# Replacements in a minibinder against a Listeria epimerase

The target was the putative N-acetylmannosamine-6-phosphate 2-epimerase of *Listeria monocytogenes* serovar 1/2a.

Target sequence: MGNSVMEKIKGGLVVSCQALEDEPLHSAFIMSKMALAAVQGGAVGIRANTAKDIRAIQSEIDVPIIGIYKKDYDDSDVFITPTLKEVREICETGVEIVAMDATTRKRPHNEDLKDILSAIRKEFPNTLFMADTASIEDVYYADSLGFDLIGTTLYGYTEETANKNISDDDFSHLKEVLKSTKRPVIAEGKIDSPSKARQVLTLGCYAVVVGGAVTRPQEITTRFTNEIQKIQEERGK

Starting binder sequence: LPSVAELRRRANEALRAGNVDAMKATLKAVFRVDKFIREHPENYGHLAPEANRIMRRLARRWVS

The predicted pose of the binder on its target:
Amino acid sequence: MGNSVMEKIKGGLVVSCQALEDEPLHSAFIMSKMALAAVQGGAVGIRANTAKDIRAIQSEIDVPIIGIYKKDYDDSDVFITPTLKEVREICETGVEIVAMDATTRKRPHNEDLKDILSAIRKEFPNTLFMADTASIEDVYYADSLGFDLIGTTLYGYTEETANKNISDDDFSHLKEVLKSTKRPVIAEGKIDSPSKARQVLTLGCYAVVVGGAVTRPQEITTRFTNEIQKIQEERGK
Amino acid sequence: LPSVAELRRRANEALRAGNVDAMKATLKAVFRVDKFIREHPENYGHLAPEANRIMRRLARRWVS
Repeated sequence: MGNSVMEKIKGGLVVSCQALEDEPLHSAFIMSKMALAAVQGGAVGIRANTAKDIRAIQSEIDVPIIGIYKKDYDDSDVFITPTLKEVREICETGVEIVAMDATTRKRPHNEDLKDILSAIRKEFPNTLFMADTASIEDVYYADSLGFDLIGTTLYGYTEETANKNISDDDFSHLKEVLKSTKRPVIAEGKIDSPSKARQVLTLGCYAVVVGGAVTRPQEITTRFTNEIQKIQEERGK
Repeated sequence: LPSVAELRRRANEALRAGNVDAMKATLKAVFRVDKFIREHPENYGHLAPEANRIMRRLARRWVS
């Protein structure tokens, strides 16, 4: 089979369209229009959360979708597509790519990532799987399990990588990820400007994912108001 | 370092208000407190579950 899905996203921008229950834009209808607008702006793919949002988005666009299912369990820090149940539910929508936490952290119900991946590949042999990773050890782990794509999604968001940024030390972590696997690397997480998006692709990432910097007006508005606030801080000095 | 109870209060308030900067600042702070807890488990280990819950609530909002 061609990797026609992979060719469609190669060198391009995937836009993550998500609004959780406590956000003003929480709506499958709104997310579908957000995805359409992103595609009109040149996005080559969409990342989306939950089967409900995914199905609404599928009715509006025809670019590849990276599906996830954010679900919180009391017994685990893993919340991105954490169990076989969530992986299967997203695969059942027919999205081209399913992303899941591929860290070495304990999963809910003591499920094992290797067993989840093995089982789901038998059920959905044509679906591609993206590993959302934090540390370089997670990258080696996901690579060894045979994930189709390696994402930097959780870098800076786990205890082990706390408060780190993808751009730290001239993208040193990302450069290490690129050296550590031959699989396509997807830059994701804290990519909040067009220049950062260009930079990660220049470094050799297969594609780049941008979320709130494109699709959360509250986050975008805050960037503007914070910059304006510097006038007052300068005057207060 | 703030207490875990103070971080819970900050997280609840920031999430209720939709305050982007407060959520991000609280996430940074709870990561630092969690590191302190892990480094001093005899005296502070009992606080780890709540610190982890706060971290999850805030992190899941911003991970794309």

Every structure and every gain, loss or neutral effect described here was computed rather than measured.

## Variant 1: p.Lys24Asn

In helix 2 of the starting binder, p.Lys24Asn left predicted binding about the same. Lys24 had formed a salt bridge with target Glu219, whereas the shorter, neutral asparagine only grazed target Asn163 and Lys190. New backbone hydrogen bonds from binder residues 16–18 to target Gln218 and Thr222 may have offset the loss.

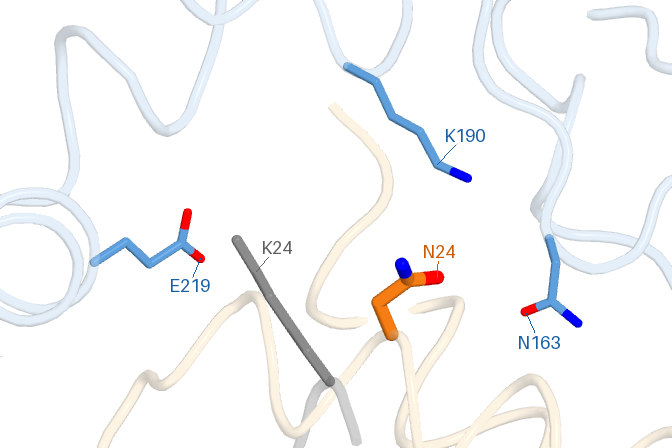
The p.Lys24Asn site, with the old side chain in gray, the new one in orange, and target Asn163, Lys190 and Glu219 in blue. These views use one predicted model apiece and draw its polar contacts as dashes; some don't hold up in repeat predictions, and the text doesn't count them.

## Variant 2: p.Val20His and p.Met55Lys

Together, p.Val20His and p.Met55Lys made little difference to the modelled interaction. His20 gave up valine's packing against target Gln218, Glu219 and Thr222 for a hydrogen bond to Tyr157 and contact with Lys190. In helix 3, Lys55 paired with target Asp77, where methionine had rested against Glu159. These exchanges apparently balanced out.

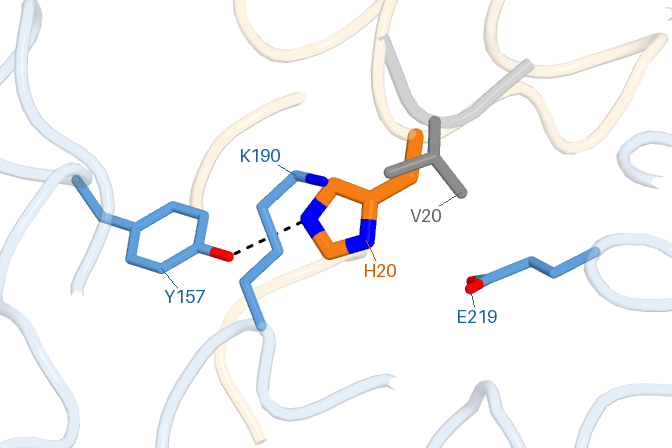
The p.Val20His site with target Tyr157, Lys190 and Glu219, the old binder overlaid on the new pose.

## Variant 3: p.Phe31Met and p.Ser64Asn

The pair p.Phe31Met and p.Ser64Asn was predicted neither to stabilize nor to destabilize the complex. Met31, still hydrophobic, retained packing against target Tyr157, Ala162 and Asn163, though not Thr158. At the binder's C-terminus, Asn64 preserved the hydrogen bonds to target Gln18, Arg47 and Glu188 but lost the one to Ser16.

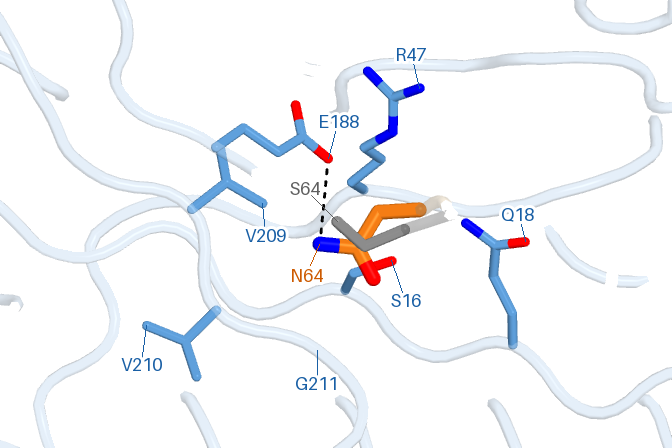
The p.Ser64Asn site among target Ser16, Gln18, Arg47, Glu188, Val209, Val210 and Gly211.

## Variant 4: p.Asn19Asp

With p.Asn19Asp, in the loop after helix 1, predicted binding held steady. Asn19 had made no lasting contact, while aspartate lay against target Thr222 and hydrogen-bonded to Asn226. Binder Asp21 lost its own bond to Asn226, suggesting that the interaction had simply changed hands.

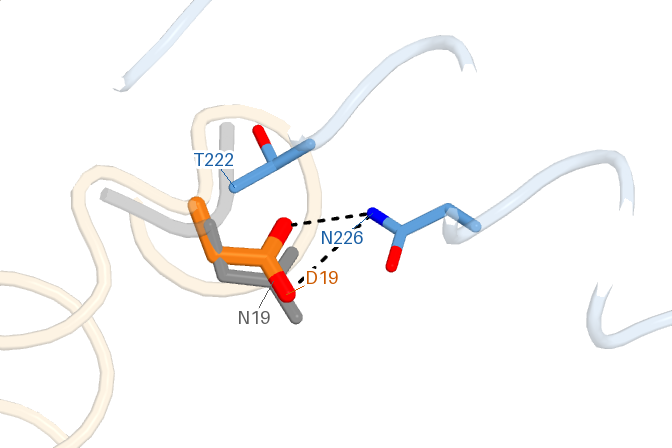
The p.Asn19Asp site with target Thr222 and Asn226, the old binder superimposed on the new pose.

## Variant 5: p.Asp34Asn

The helix 2 replacement p.Asp34Asn had essentially no effect on the modelled interaction. Asp34 had sat close to the similarly negative target Glu159, and asparagine kept the packing without the charge. Removing the likely repulsion seemed insufficient by itself, and the starting binder remained the best design so far.

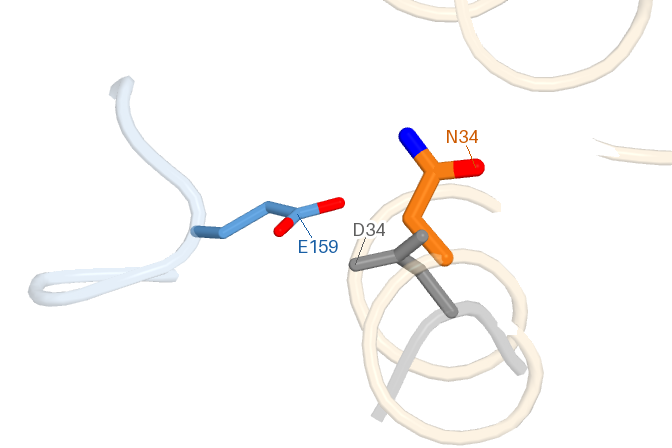
The p.Asp34Asn site beside target Glu159.

## Variant 6: p.Trp62Leu

At the end of helix 3, p.Trp62Leu was predicted to stabilize the complex. Tryptophan had touched target Tyr157 and Glu219; leucine kept only Tyr157. Elsewhere, binder residues 16–18 gained backbone hydrogen bonds to target Gln218 and Thr222, while binder Val20 lost its packing there and Lys24 lost its salt bridge.

The smaller side chain may have let the binder seat better, although the same backbone bonds had appeared in neutral variants and cannot fully explain the gain. Leu62 was carried forward.

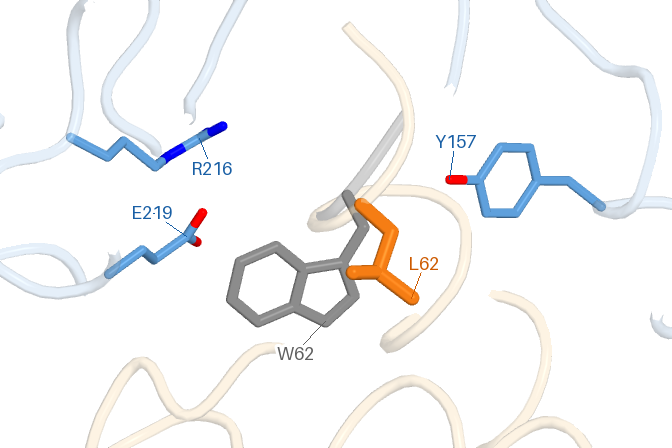
The p.Trp62Leu site with target Tyr157, Arg216 and Glu219.

## Variant 7: p.Asn19Asp and p.Ala48Arg

Adding p.Asn19Asp and p.Ala48Arg to the Leu62 design left predicted binding much as it was. Asn19 already reached target Thr222 and Asn226 in this background, and aspartate did likewise. Arg48 formed a salt bridge to target Glu159 from a previously unengaged helix 3 position, but the extra pairing brought no evident benefit.

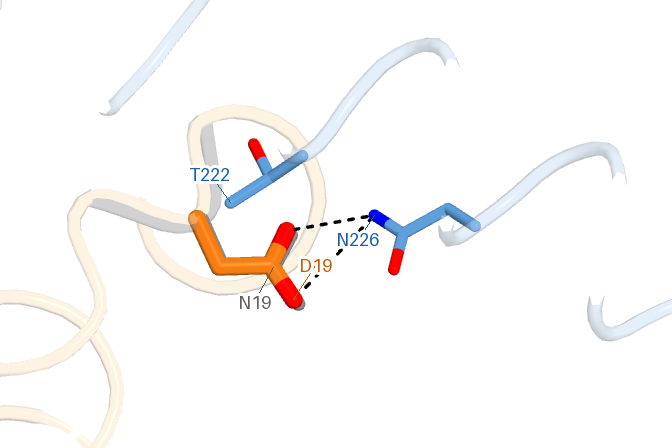
The p.Asn19Asp site next to target Thr222 and Asn226.

## Variant 8: p.Asp34Arg and p.Met55Thr

With p.Asp34Arg and p.Met55Thr, the modelled interaction got stronger. Arg34 turned a like-charge encounter with target Glu159 into salt bridges with both Glu159 and Asp77. Met55 had only brushed Glu159, and Thr55 had no consistent target partner. Placing a long, positive side chain against these acidic loops was the likelier cause, though this variant alone could not separate the replacements. Both entered the best design so far.

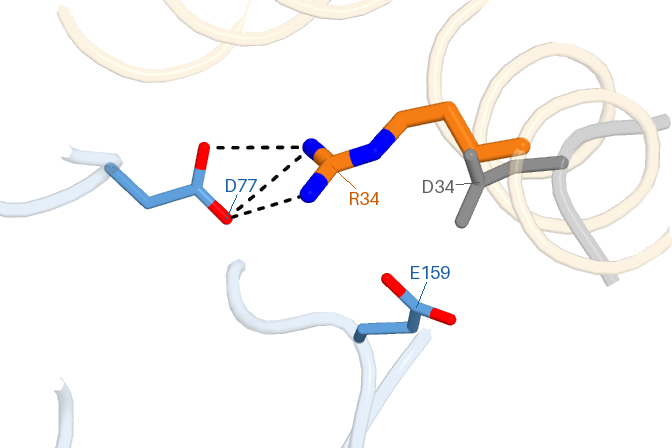
The p.Asp34Arg site with target Asp77 and Glu159.

## Variant 9: p.Thr55Met

Restoring methionine through p.Thr55Met was predicted to be neutral. Unlike threonine, it reached target Asp77, yet the design fared similarly with either residue. This pointed to Arg34 as the source of the preceding gain. Thr55 stayed.

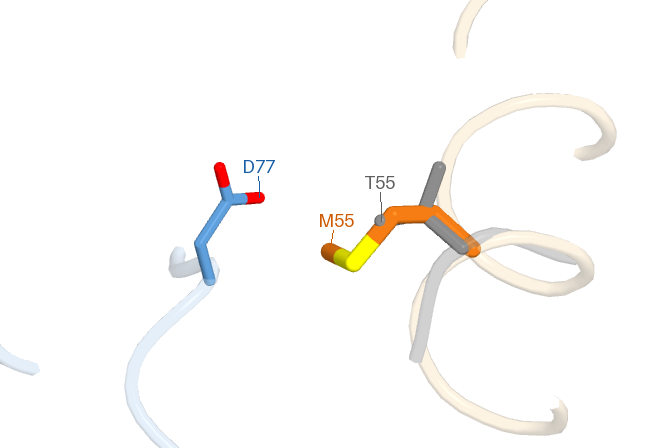
The p.Thr55Met site near target Asp77.

## Variant 10: p.Lys28Tyr and p.Ser64Pro

Combining p.Lys28Tyr with p.Ser64Pro scarcely altered the complex's computed stability. Tyr28 kept lysine's contact with target Asn163, added Ala162, and hydrogen-bonded to Lys190 and the Gly156 backbone. Pro64 retained backbone bonds to target Gln18 and Arg47 but lost the hydrogen bonds to Ser16 and Glu188. Gains on helix 2 may have cancelled losses at the terminus.

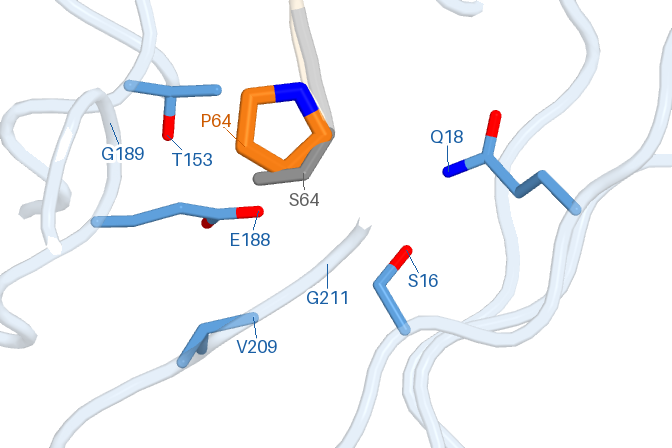
The p.Ser64Pro site among target Ser16, Gln18, Thr153, Glu188, Gly189, Val209 and Gly211.

## Variant 11: p.Val20Lys and p.Arg60Lys

After p.Val20Lys and p.Arg60Lys, the modelled interaction was about as strong as before. Lys20 made a salt bridge with target Glu219 in place of valine's packing. Lys60 switched acidic partners from target Glu21 to Asp72, while preserving contact with Leu20 and Phe79 and the backbone bond to Lys70, as might be expected of a conservative replacement.

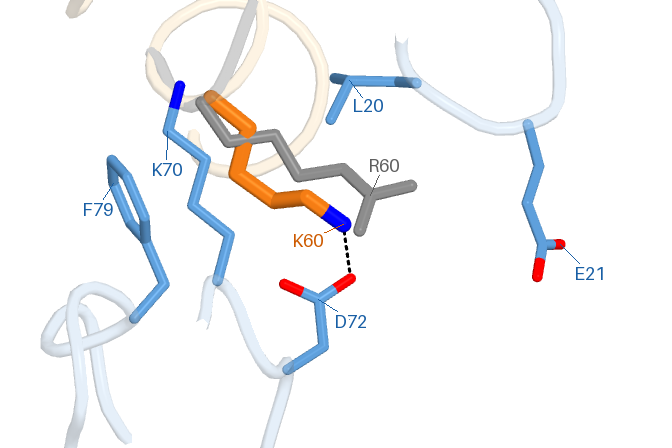
The p.Arg60Lys site with target Leu20, Glu21, Lys70, Asp72 and Phe79.

## Variant 12: p.Asn19Asp

Made alone on the design carrying Arg34, Thr55 and Leu62, p.Asn19Asp did not appreciably shift predicted binding. Asparagine and aspartate both met target Thr222 and hydrogen-bonded to Asn226, consistent with their similar shapes and shared ability to accept a hydrogen bond.

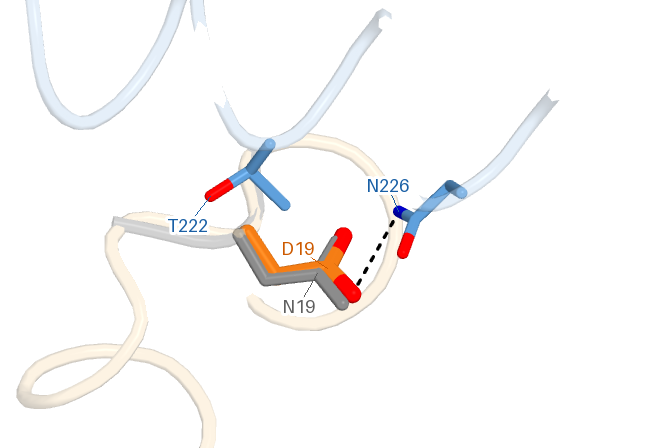
Target Thr222 and Asn226 around the p.Asn19Asp site.

## Variant 13: p.Ala59Trp and p.Ser64Tyr

The replacements p.Ala59Trp and p.Ser64Tyr were predicted to weaken binding. Where Ala59 had touched only target Phe79, tryptophan also reached Asp77 and Tyr157. Tyr64 lost serine's hydrogen bonds to target Ser16 and Glu188 and made others to Arg216 and the Gly212 backbone.

Meanwhile, binder Arg60 lost its packing against target Leu20 and Phe79, and binder Asn19 its bond to Asn226. The bulky rings may have disturbed the surrounding fit, but neither could be blamed individually. Neither was kept.

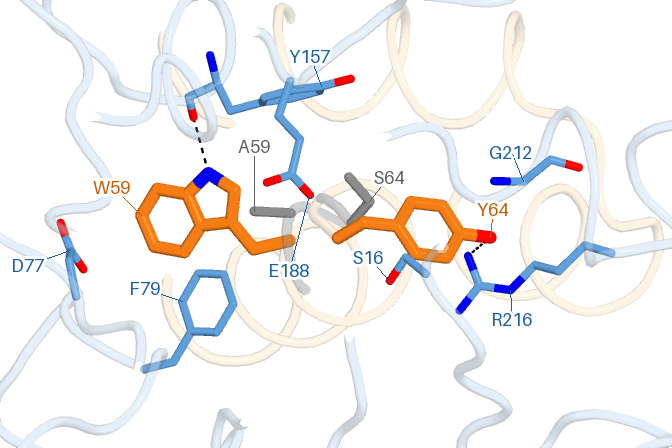
The p.Ser64Tyr and p.Ala59Trp sites with target Ser16, Asp77, Phe79, Tyr157, Glu188, Gly212 and Arg216.

## Variant 14: p.Ala17His

In helix 1, p.Ala17His left the modelled interaction essentially unchanged. Alanine's backbone had hydrogen-bonded to target Thr222, whereas histidine only skimmed Gln218 and Thr222. That bond therefore appeared dispensable.

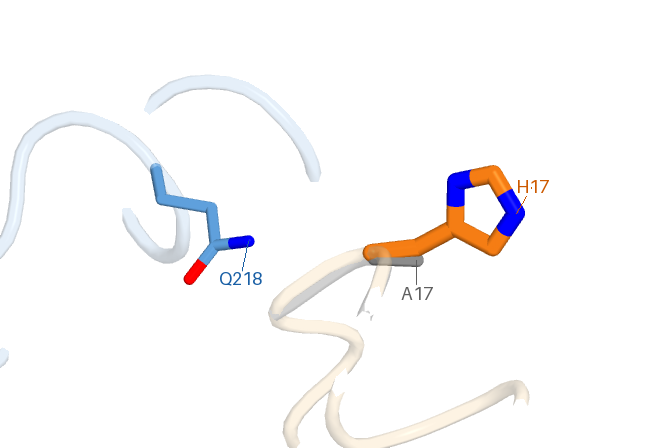
The p.Ala17His site beside target Gln218.

## Variant 15: p.Leu15Thr and p.Arg60Val

The variant with p.Leu15Thr and p.Arg60Val roughly matched the best design so far in predicted binding. Binder position 15 remained at the fringe of the interface. Val60 lost arginine's salt bridge to target Glu21 but kept the packing against Leu20 and Phe79 and the backbone bond to Lys70. Those contacts may matter more than charge here, although a new bridge between binder Arg57 and target Asp22 could have compensated.

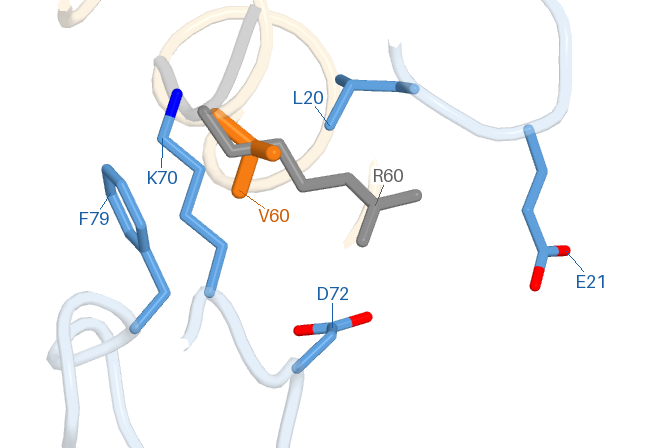
The p.Arg60Val site with target Leu20, Glu21, Lys70, Asp72 and Phe79.

## Variant 16: p.Asn19Asp and p.Lys24Asn

Pairing p.Asn19Asp with p.Lys24Asn was predicted to stabilize the complex slightly, and both were carried forward. Asp19 maintained the contacts with target Thr222 and Asn226. Asn24 exchanged lysine's packing against target Lys190 for glancing contact with Tyr157, Asn163 and Lys190, and binder Arg34 lost its bridge to target Glu159.

Removing a positive charge near Lys190 may have helped, but the contacts offered no clear explanation. Asp19 alone had been neutral on this background, and Asn24 alone on the starting binder, so the small gain seemed to depend on context or on the combination.

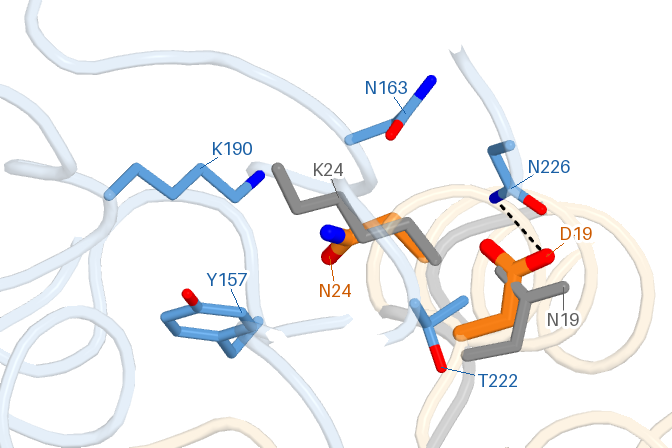
The p.Asn19Asp and p.Lys24Asn sites with target Tyr157, Asn163, Lys190, Thr222 and Asn226.

## Variant 17: p.Gly18Asn

The loop replacement p.Gly18Asn brought no clear change in predicted binding and was not retained. Asparagine settled against target Gln218 and Glu219, which glycine had hardly reached. Binder Arg60 and Arg61 both lost contact with target Leu20, possibly offsetting the added packing.

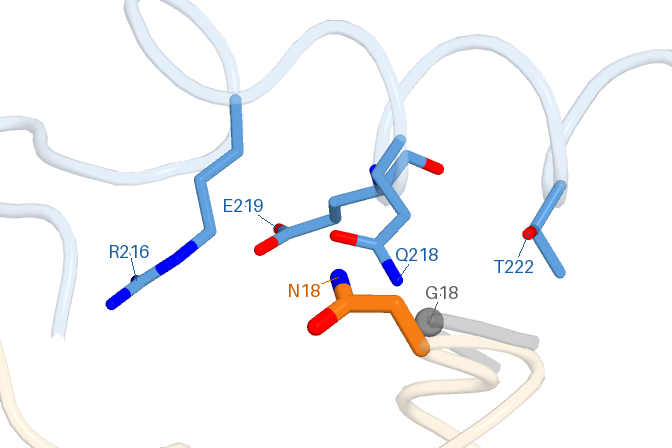
The p.Gly18Asn site with target Arg216, Gln218, Glu219 and Thr222.

## The final design

The best design overall was variant 16, carrying p.Asn19Asp, p.Lys24Asn, p.Asp34Arg, p.Met55Thr and p.Trp62Leu. Its modelled interaction was far stronger than that of the starting binder, and its interface was predicted with confidence.

Final binder sequence: LPSVAELRRRANEALRAGDVDAMNATLKAVFRVRKFIREHPENYGHLAPEANRITRRLARRLVS

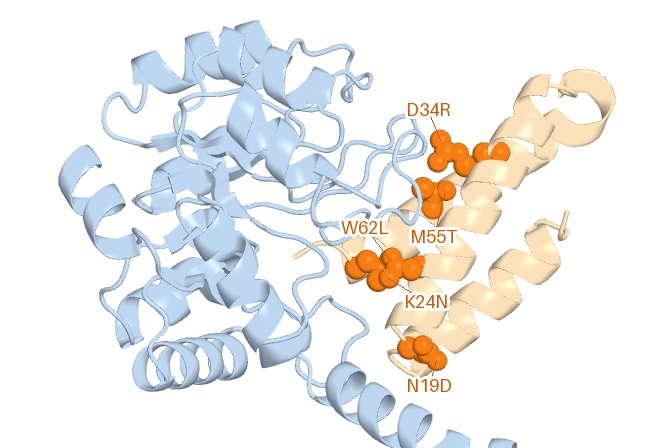
The whole final complex, with the target in pale blue, the binder in pale orange and side chains that differ from the start as orange spheres.

## What the predictions favored

The clearest preferences were for arginine at binder position 34, facing the acidic target loops bearing Asp77 and Glu159, and for leucine over tryptophan at 62, against target Tyr157. Binder Arg38 complemented the same acidic patch by pairing with Glu159.

Hydrophobic binder residues Leu27, Phe31, Leu62 and Val63 gathered around target Tyr157, while Ala59, Arg60 and Val63 covered target Phe79. In paired replacements, methionine was tolerated at 31, and lysine or valine at 60. The binder's tail also used its backbone: residues 60 and 63 bonded to target Lys70, 61 to Arg216, and 64 to Gln18 and Arg47. Binder Arg61 added salt bridges to target Glu23 and Glu219. Positions 27, 38, 61 and 63 were never varied, so their roles rested on contacts alone.

Along the target helix spanning Gln218 to Asn226, the models favored backbone bonds from binder residues 16 and 17 and a small polar residue at 19, with a slight preference for Asp19 together with Asn24.

The predictions argued against an acidic side chain at 34 and against large aromatics at 59 and 64 together, although 64 accommodated asparagine and proline. Extra contacts from binder positions 18, 28, 48 and 55 came with no predicted benefit in the variants tried.